# Side-chain substitutions in a minibinder against SdhE

The target is FAD assembly factor SdhE from Chromatiaceae.

Target sequence: MFSPPVATDSTADRTSPTDASGHASETELEIRRLRWQCRRGMLELDHLLDRFLDLGYRGLSPTQRLAFVRLLGEQDQRLSDWFMSRAEPPDADLRELVRHIVEVVRERRSGSIDLQG

Starting binder sequence: SIEEIIKKISLKKYLKIIDKLQKELKKEIKKIAKNNPKLLKEALEEEKKIMKKFRRNAKIYLEDGDPEMARKLVEEDLPDYIEVFLLDLRNQ

Predicted structure:
């Protein structure tokens, strides 16, 4: 289910200055749209996804970005189960992506583990 | 308790901010889509769903004891979302 407003941009190049720099601008706009989709109403899940948008989304390949969109199409309970290690995604691409997301976010958490509190 | 009072004050503040931003968003939607009744209806339906979710999440984040996440949601994410929403609407 995409945005209800549908643009009939028949040329798909309505922005005259489109180039490699335009791809970076489109990525930032997409991250802003995705951030909304990452607000699931489950605090730990929302934090994890929010951090991944900041730390890891830009490094995803185009294929991985499509898989991320597919991942966000899943039910909140399934996402929570996957990210909290209560279940594994059945699809190999989603399983790999969930693992990658957890590794990226936990890498920063491991770096902040206090030595002796 | 003091913590419960602070949570109530914070929630009241954020709901007022959301109300103000929603009124502004609705005004902009009507300006942009005034000559496209189908787009207008769809945009108003979408913003209503989104604002309901912002209110719900603000309450949940405060109740779960993460006031910084609630602040970010209302003071940063919501204005940012509104800008992207209006940009996408203008490009329809």
């Amino acid at each position: 289910m995409f945005s209800p407003p549908v643009a009939t941009d028949s040329t798909a190049d309505r922005t005259s200055p489109t180039d490699a720099s335009g791809h970076a601008s489109e990525t930032e706009l997409e991250i802003r749209r995705l951030r909304w989709q990452c607000r699931r109403g489950m605090l730990e899940l929302d934090h994890l996804l929010d951090r991944f948008l900041d730390l890891g989304y830009r490094g995803l390949s185009p294929t991985q970005r499509l898989a991320f969109v597919r991942l966000l199409g899943e039910q909140d309970q399934r996402l929570s189960d996957w990210f909290m290690s209560r279940a594994e995604p059945p699809d190999a691409d989603l399983r790999e992506l969930v693992r990658h997301i957890v590794e990226v976010v936990r890498e920063r958490r491991s770096g902040s583990i206090d030595l002796q509190g | 308790s003091i913590e419960e009072i602070i949570k109530k004050i914070s929630l009241k503040k954020y709901l007022k901010i959301i109300d103000k931003l929603q009124k502004e968003l609705k005004k902009e939607i009507k300006k942009i889509a005034k000559n496209n009744p189908k787009l207008l209806k769809e945009a108003l339906e979408e913003e209503k769903k989104i604002m309901k979710k912002f209110r719900r999440n603000a309450k949940i984040y405060l109740e779960d004891g993460d006031p910084e996440m609630a602040r970010k949601l209302v003071e940063e994410d919501l204005p940012d979302y509104i800008e992207v929403f209006l940009l996408d609407l203008r490009n329809q």

Every structure and every effect on binding described here comes from computation, not from experiment.

## K53Y

Predicted affinity decreases sharply with K53Y, so the starting design remains the baseline. In binder helix 2, Lys53 lies against target Trp36 and hydrogen-bonds to the backbone of target Arg39. Tyrosine keeps the tryptophan contact but not the bond. Its broad, rigid ring may fit this site less well than an aliphatic chain.

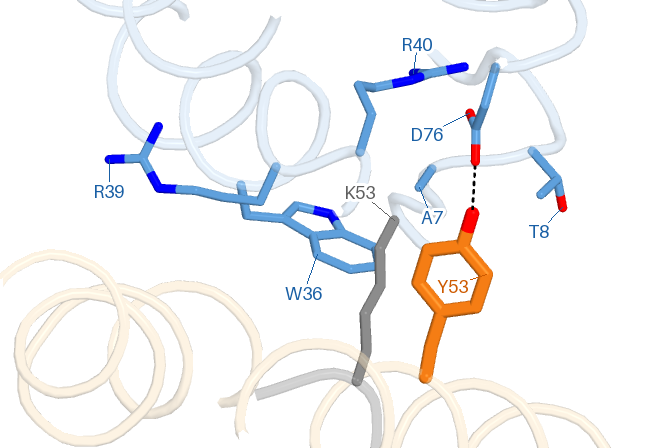
K53Y, with the old side chain in gray, the new one in orange, and target residues, including Trp36, Arg39 and Arg40, in blue. These views use one predicted model apiece and draw its polar contacts as dashes; the text follows the consensus of the predictions, so the two can differ.

## M69K

The M69K candidate ranks far lower than the baseline. Met69, in binder helix 3, nestles against target Leu43, Asp46 and His47. With lysine, the binder cannot be placed reliably on the target. A likely reason is the cost of putting a charge where a nonpolar side chain fits between the two proteins.

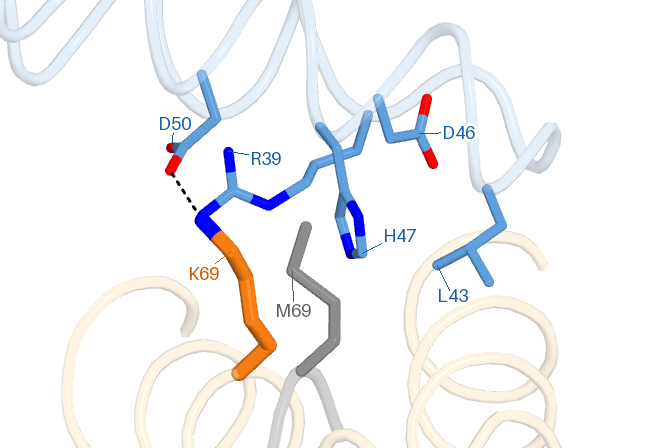
M69K among target Arg39, Leu43, Asp46, His47 and Asp50.

## D80E

D80E is computed to be favorable and becomes the baseline. Either acid at this helix 3 position rests against target Arg32, while elsewhere binder Asp64 gains contact with target Leu43. Glutamate reaches one methylene farther, but no new salt bridge appears, and the local contacts do not explain the gain.

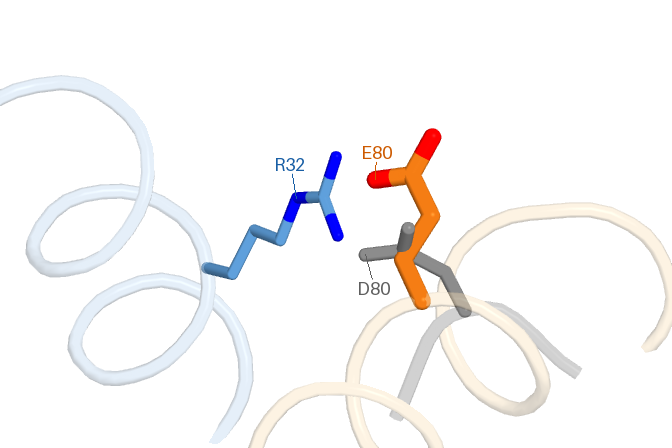
D80E beside target Arg32.

## D66Y

The predicted effect of D66Y is strongly negative. Asp66 sits in the loop between binder helices 2 and 3, touching target Leu43. The tyrosine candidate has no dependable binding geometry, so its contacts are unknown. The short turn may have difficulty accommodating a large aromatic ring.

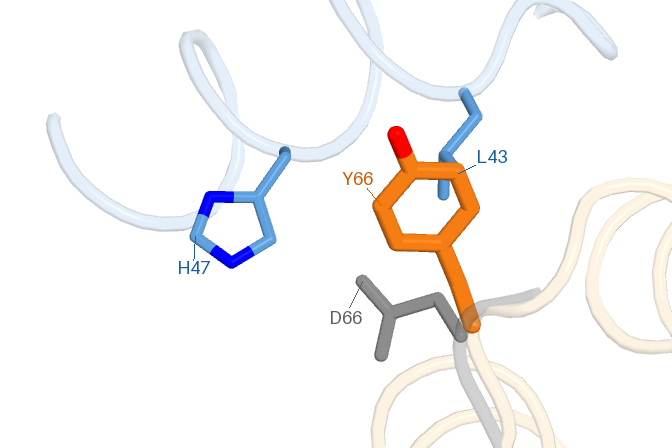
D66Y laid onto the baseline pose, with target Leu43 and His47.

## E46I/V84Y

Together, E46I/V84Y score far below the baseline. Glu46 in binder helix 2 contacts target Pro4, and Val84 in helix 3 fits against target Arg32 and Arg33. No trustworthy arrangement emerges for the new complex. Tyrosine could crowd a site suited to compact valine, although the two substitutions cannot be judged separately.

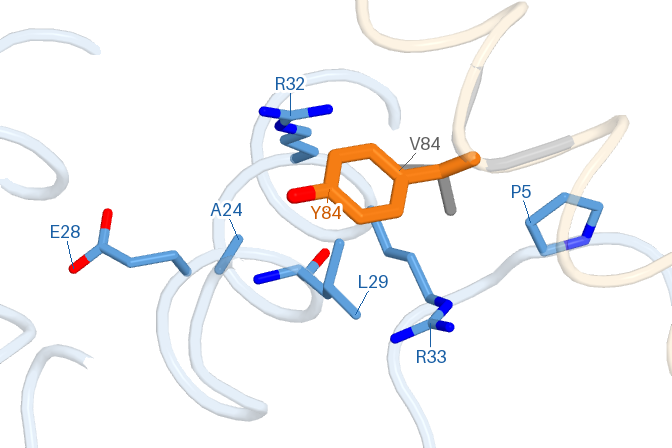
V84Y laid onto the baseline pose, near target Leu29, Arg32 and Arg33.

## Y61V/D88A

Y61V/D88A is computed to be highly unfavorable. Tyr61 in binder helix 2 touches target Arg39 and Leu43 and hydrogen-bonds to target Asp46. Asp88 in binder helix 3 forms a salt bridge with target Arg33. Valine and alanine can supply neither polar interaction, and the binder's placement becomes uncertain. Either loss, or both, could be responsible.

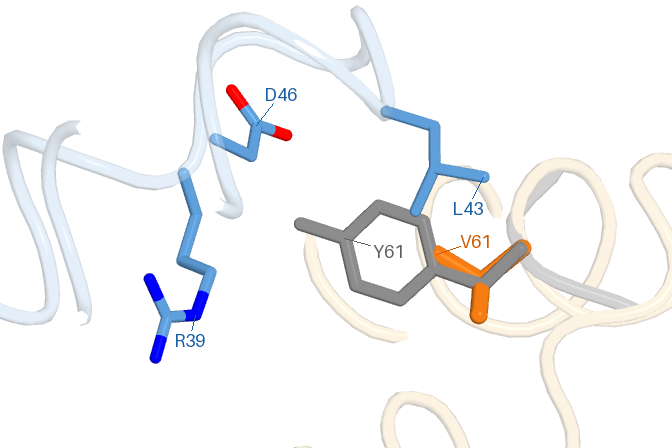
Y61V laid onto the baseline pose, with target Arg39, Leu43 and Asp46.

## K72Y/L89W

With K72Y/L89W, both in helix 3, predicted affinity decreases greatly. Binder Lys72 lies near the like charges of target Arg35 and Arg39, but also pairs with target Asp50. Tyrosine gives up that salt bridge and only grazes Arg39. Binder Leu89 touches target Phe2, whereas tryptophan finds no lasting partner, and binder Leu87 loses target Leu29. These losses apparently outweigh any relief from repulsion.

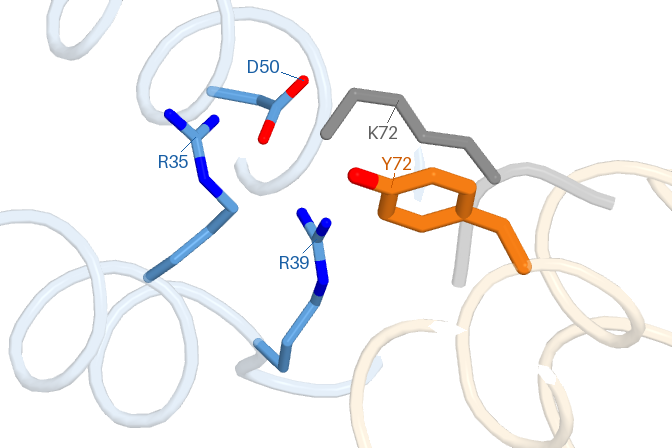
K72Y with target Arg35, Arg39 and Asp50.

## S10L/D64Q

The S10L/D64Q candidate ranks higher, and both substitutions join the baseline. Position 10 in binder helix 1 makes no persistent target contact before or after. In helix 2, Gln64 touches target Leu43 as aspartate does, while binder Val84 gains target Leu29. Removing an acid beside a hydrophobic residue may help, as may the greater helix propensity of both new residues, but neither substitution can be credited alone.

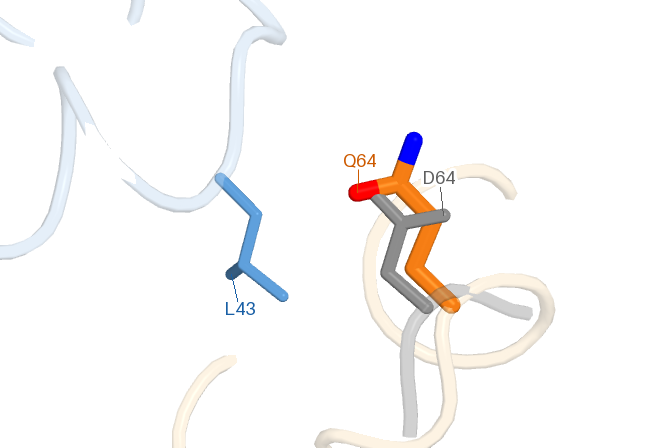
D64Q beside target Leu43.

## Q64R/D66N

Q64R/D66N has a large negative predicted effect. Binder Arg64 abandons glutamine's contact with target Leu43 and merely brushes target Gly41. In the binder loop, Asn66 keeps Leu43 but lacks aspartate's hydrogen bond to target His47. The binder shifts and gains some contacts, including a salt bridge from its Glu80 to target Arg32, while its Lys53 loses hydrogen bonds to the target backbone at Trp36 and Arg39. The cost may lie in this broader rearrangement.

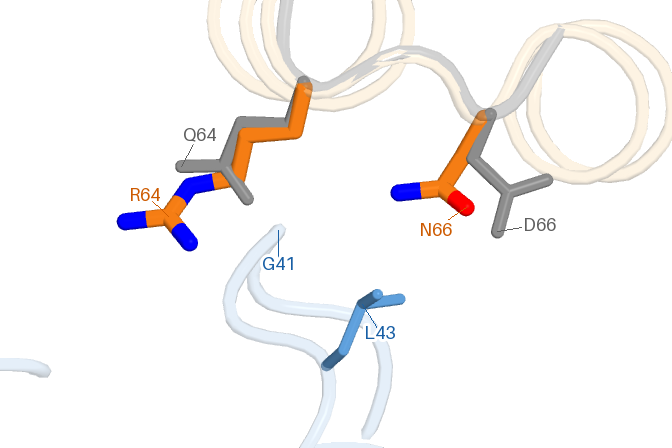
Q64R/D66N with target Gly41 and Leu43, the old binder laid onto the new pose.

## E80D

The reversion E80D leaves predicted affinity essentially unchanged, and the baseline keeps Glu80. Both acids again contact target Arg32. The earlier advantage of glutamate therefore seems to depend on the surrounding sequence, rather than on a firm need for length.

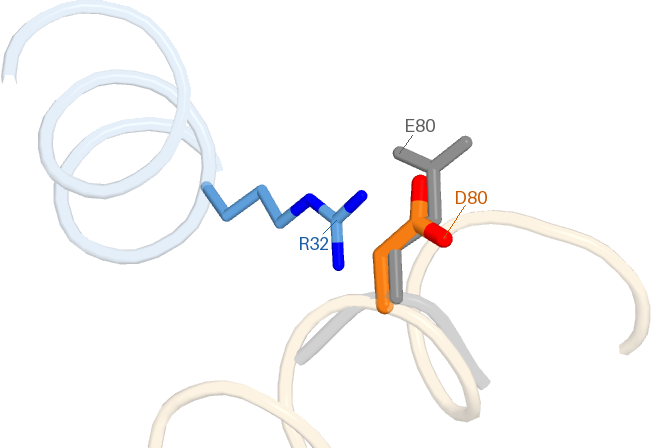
E80D beside target Arg32.

## D77W/V84Y

The helix 3 pair D77W/V84Y ranks much lower than the baseline. Binder Asp77 touches target Arg35 and forms a salt bridge with target Arg39, despite the nearby negative charge of target Asp50. Binder Val84 sits among target Leu29, Arg32 and Arg33. With two large aromatics, no well-defined complex is predicted. Both candidates containing Tyr84 share this behavior, which suggests crowding there without isolating it.

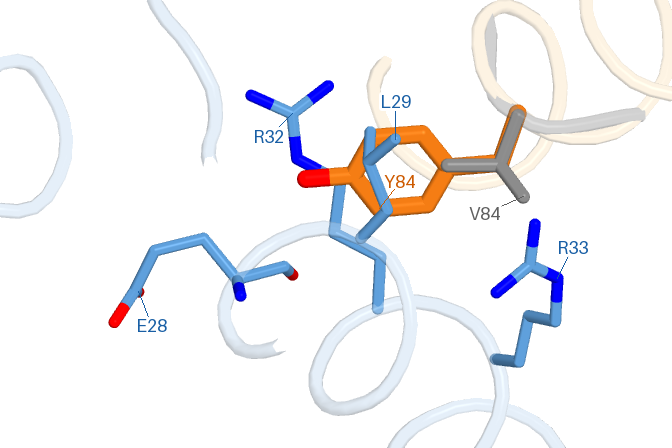
V84Y laid onto the baseline pose, with target Glu28, Leu29, Arg32 and Arg33.

## Y81R

Predicted affinity decreases steeply for Y81R. Tyr81 in binder helix 3 spans target Arg33 and Trp36, but arginine retains only Trp36. The binder moves, and its Val84 parts from target Leu29. A positive charge probably suits this arginine-rich target helix less well than a neutral ring does.

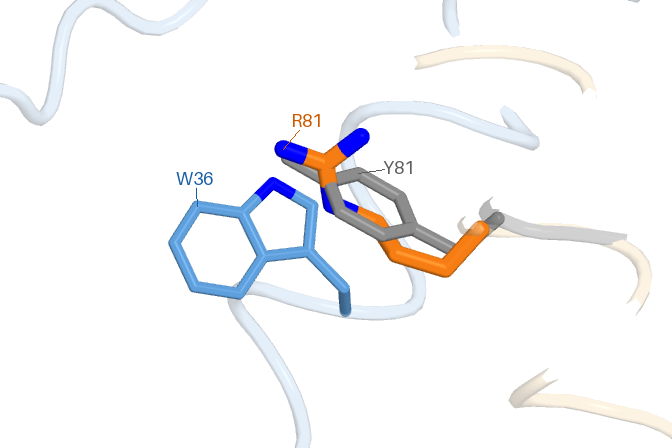
Y81R with target Trp36, the old binder laid onto the new pose.

## Q64K

Q64K scores about level with the baseline and is not carried forward. Lysine preserves the contact with target Leu43, plausibly through its methylene groups, although binder Lys53 loses its hydrogen bond to the backbone of target Trp36. Positive charge at position 64 is thus unlikely by itself to explain the Q64R/D66N result.

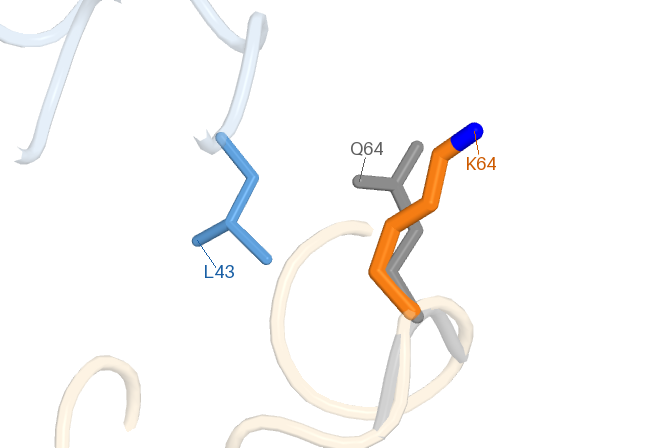
Q64K with target Leu43, the old binder laid onto the new pose.

## F54A

Predicted affinity increases with F54A, which enters the baseline. Alanine at this helix 2 position still touches target Trp36, as phenylalanine does. Binder Leu73 and Asp77 now reach Trp36 too, and target Arg39 gains contact with binder Met69 while losing its packing against binder Lys53. Removing the phenyl ring may let the tryptophan settle more closely between the two binder helices.

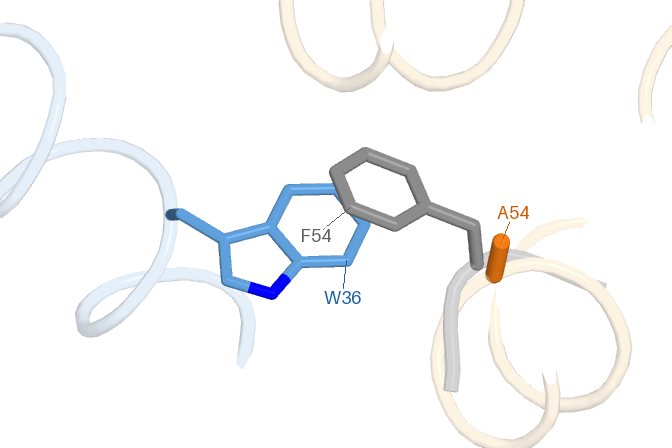
F54A beside target Trp36.

## Y61H/Y81I

The Y61H/Y81I candidate scores below the baseline. Binder Ile81 retains tyrosine's contacts with target Arg33 and Trp36. Binder His61 hydrogen-bonds to target Arg39 but gives up target Leu43 and Asp46. Neighboring contacts also rearrange, with binder Met69 losing Leu43. These changes point toward position 61, although a contribution from position 81 cannot be excluded.

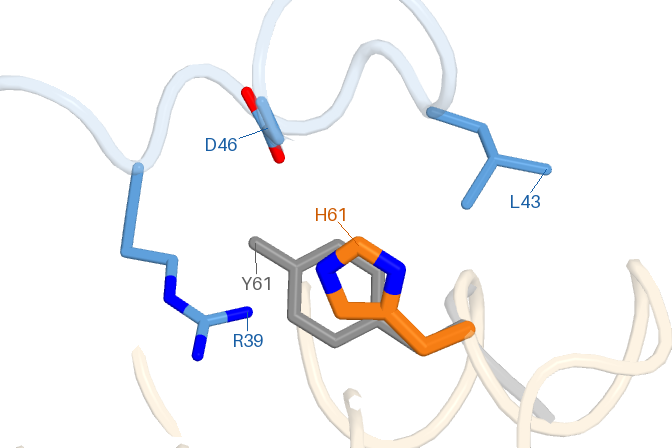
Y61H with target Arg39, Leu43 and Asp46, the old binder laid onto the new pose.

## K53L

K53L is computed to be roughly neutral, so lysine stays. Leucine maintains the packing against target Trp36 but cannot hydrogen-bond to its backbone. In this baseline, aliphatic contact appears sufficient. The contrast with K53Y suggests that shape matters more than the bond, though the two substitutions are made in different backgrounds.

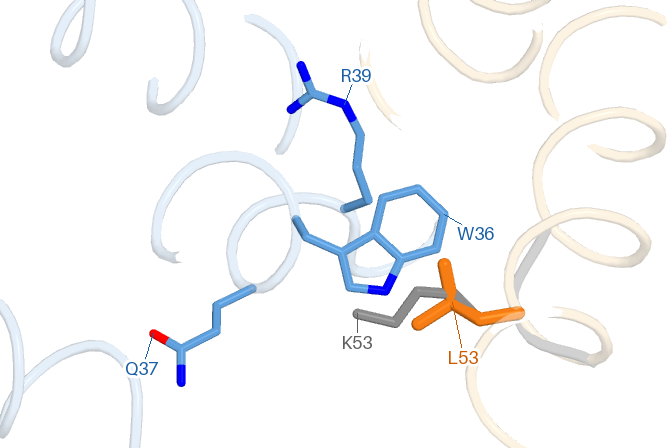
K53L with target Trp36, Gln37 and Arg39.

## D66P/L78F

D66P/L78F ranks alongside the baseline and is not retained. Proline in the binder loop gives up aspartate's contacts with target Leu43 and His47, while Phe78 in helix 3 meets target Trp36 as leucine does. Binder Ile60 and Met69 also lose contacts. Why these losses cost so little is unclear; a stiffer loop or the larger Phe78 might compensate.

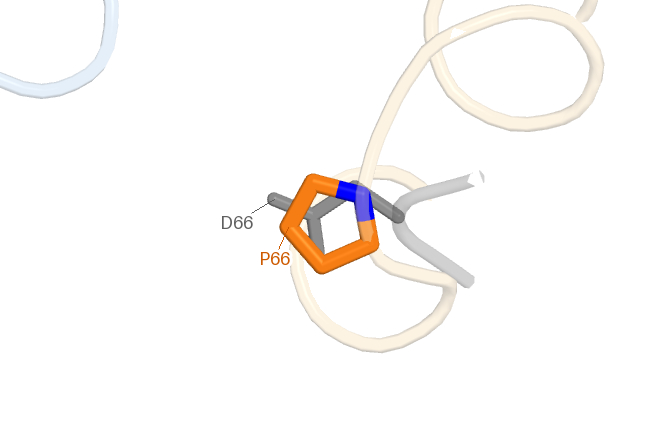
D66P, the old binder laid onto the new pose, with no target residue close enough to be drawn.

## N57L

The predicted effect of N57L is negligible, and asparagine stays. Asn57 in binder helix 2 hydrogen-bonds to the backbone of target Arg39, whereas leucine leans against that residue. Binder Lys53 regains Arg39, and binder Asp77 loses target Trp36. Packing seems to substitute about evenly for the polar interaction.

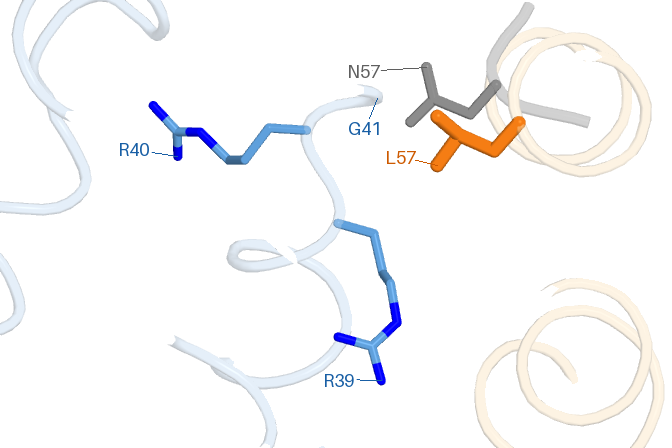
N57L with target Arg39, Arg40 and Gly41.

## S10L/F54A/D64Q/D80E and what the predictions favor

The best design overall carries S10L/F54A/D64Q/D80E. It ranks far higher than the starting design, and its interface is predicted with confidence.

Final binder sequence: SIEEIIKKILLKKYLKIIDKLQKELKKEIKKIAKNNPKLLKEALEEEKKIMKKARRNAKIYLEQGDPEMARKLVEEDLPEYIEVFLLDLRNQ

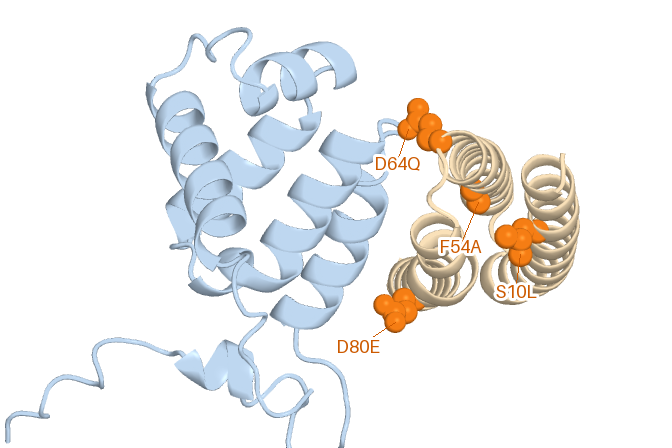
The whole final complex, with the target in pale blue, the binder in pale orange, and side chains that differ from the start as orange spheres.

The predictions favor a binder whose helices 2 and 3 surround target Trp36 with nonpolar surface, supplied by Ile50, Leu73, Leu78, Tyr81 and an aliphatic chain at position 53. Alanine is preferred to phenylalanine at binder position 54. Around target Leu43 and Asp46, the favored binder residues are Met69 for packing and Tyr61 for both packing and a hydrogen bond, with glutamine or lysine at position 64.

Along the target's arginine-rich face, the best-ranked design pairs binder Asp77, Glu83 and Asp88 with target Arg39, Arg32 and Arg33, respectively. Binder Lys72 pairs with target Asp50, and binder Val84 and Leu87 cover target Leu29. Binder positions 57 and 80 are more permissive, accepting leucine and aspartate, respectively.

The predictions disfavor lysine at binder position 69, arginine at 81, and tyrosine at 53 or 66. Paired substitutions also argue, less directly, against large aromatics at 72, 77 and 84 and against replacing Tyr61. Overall, they favor closely fitting side chains and preserved charge pairs over added bulk.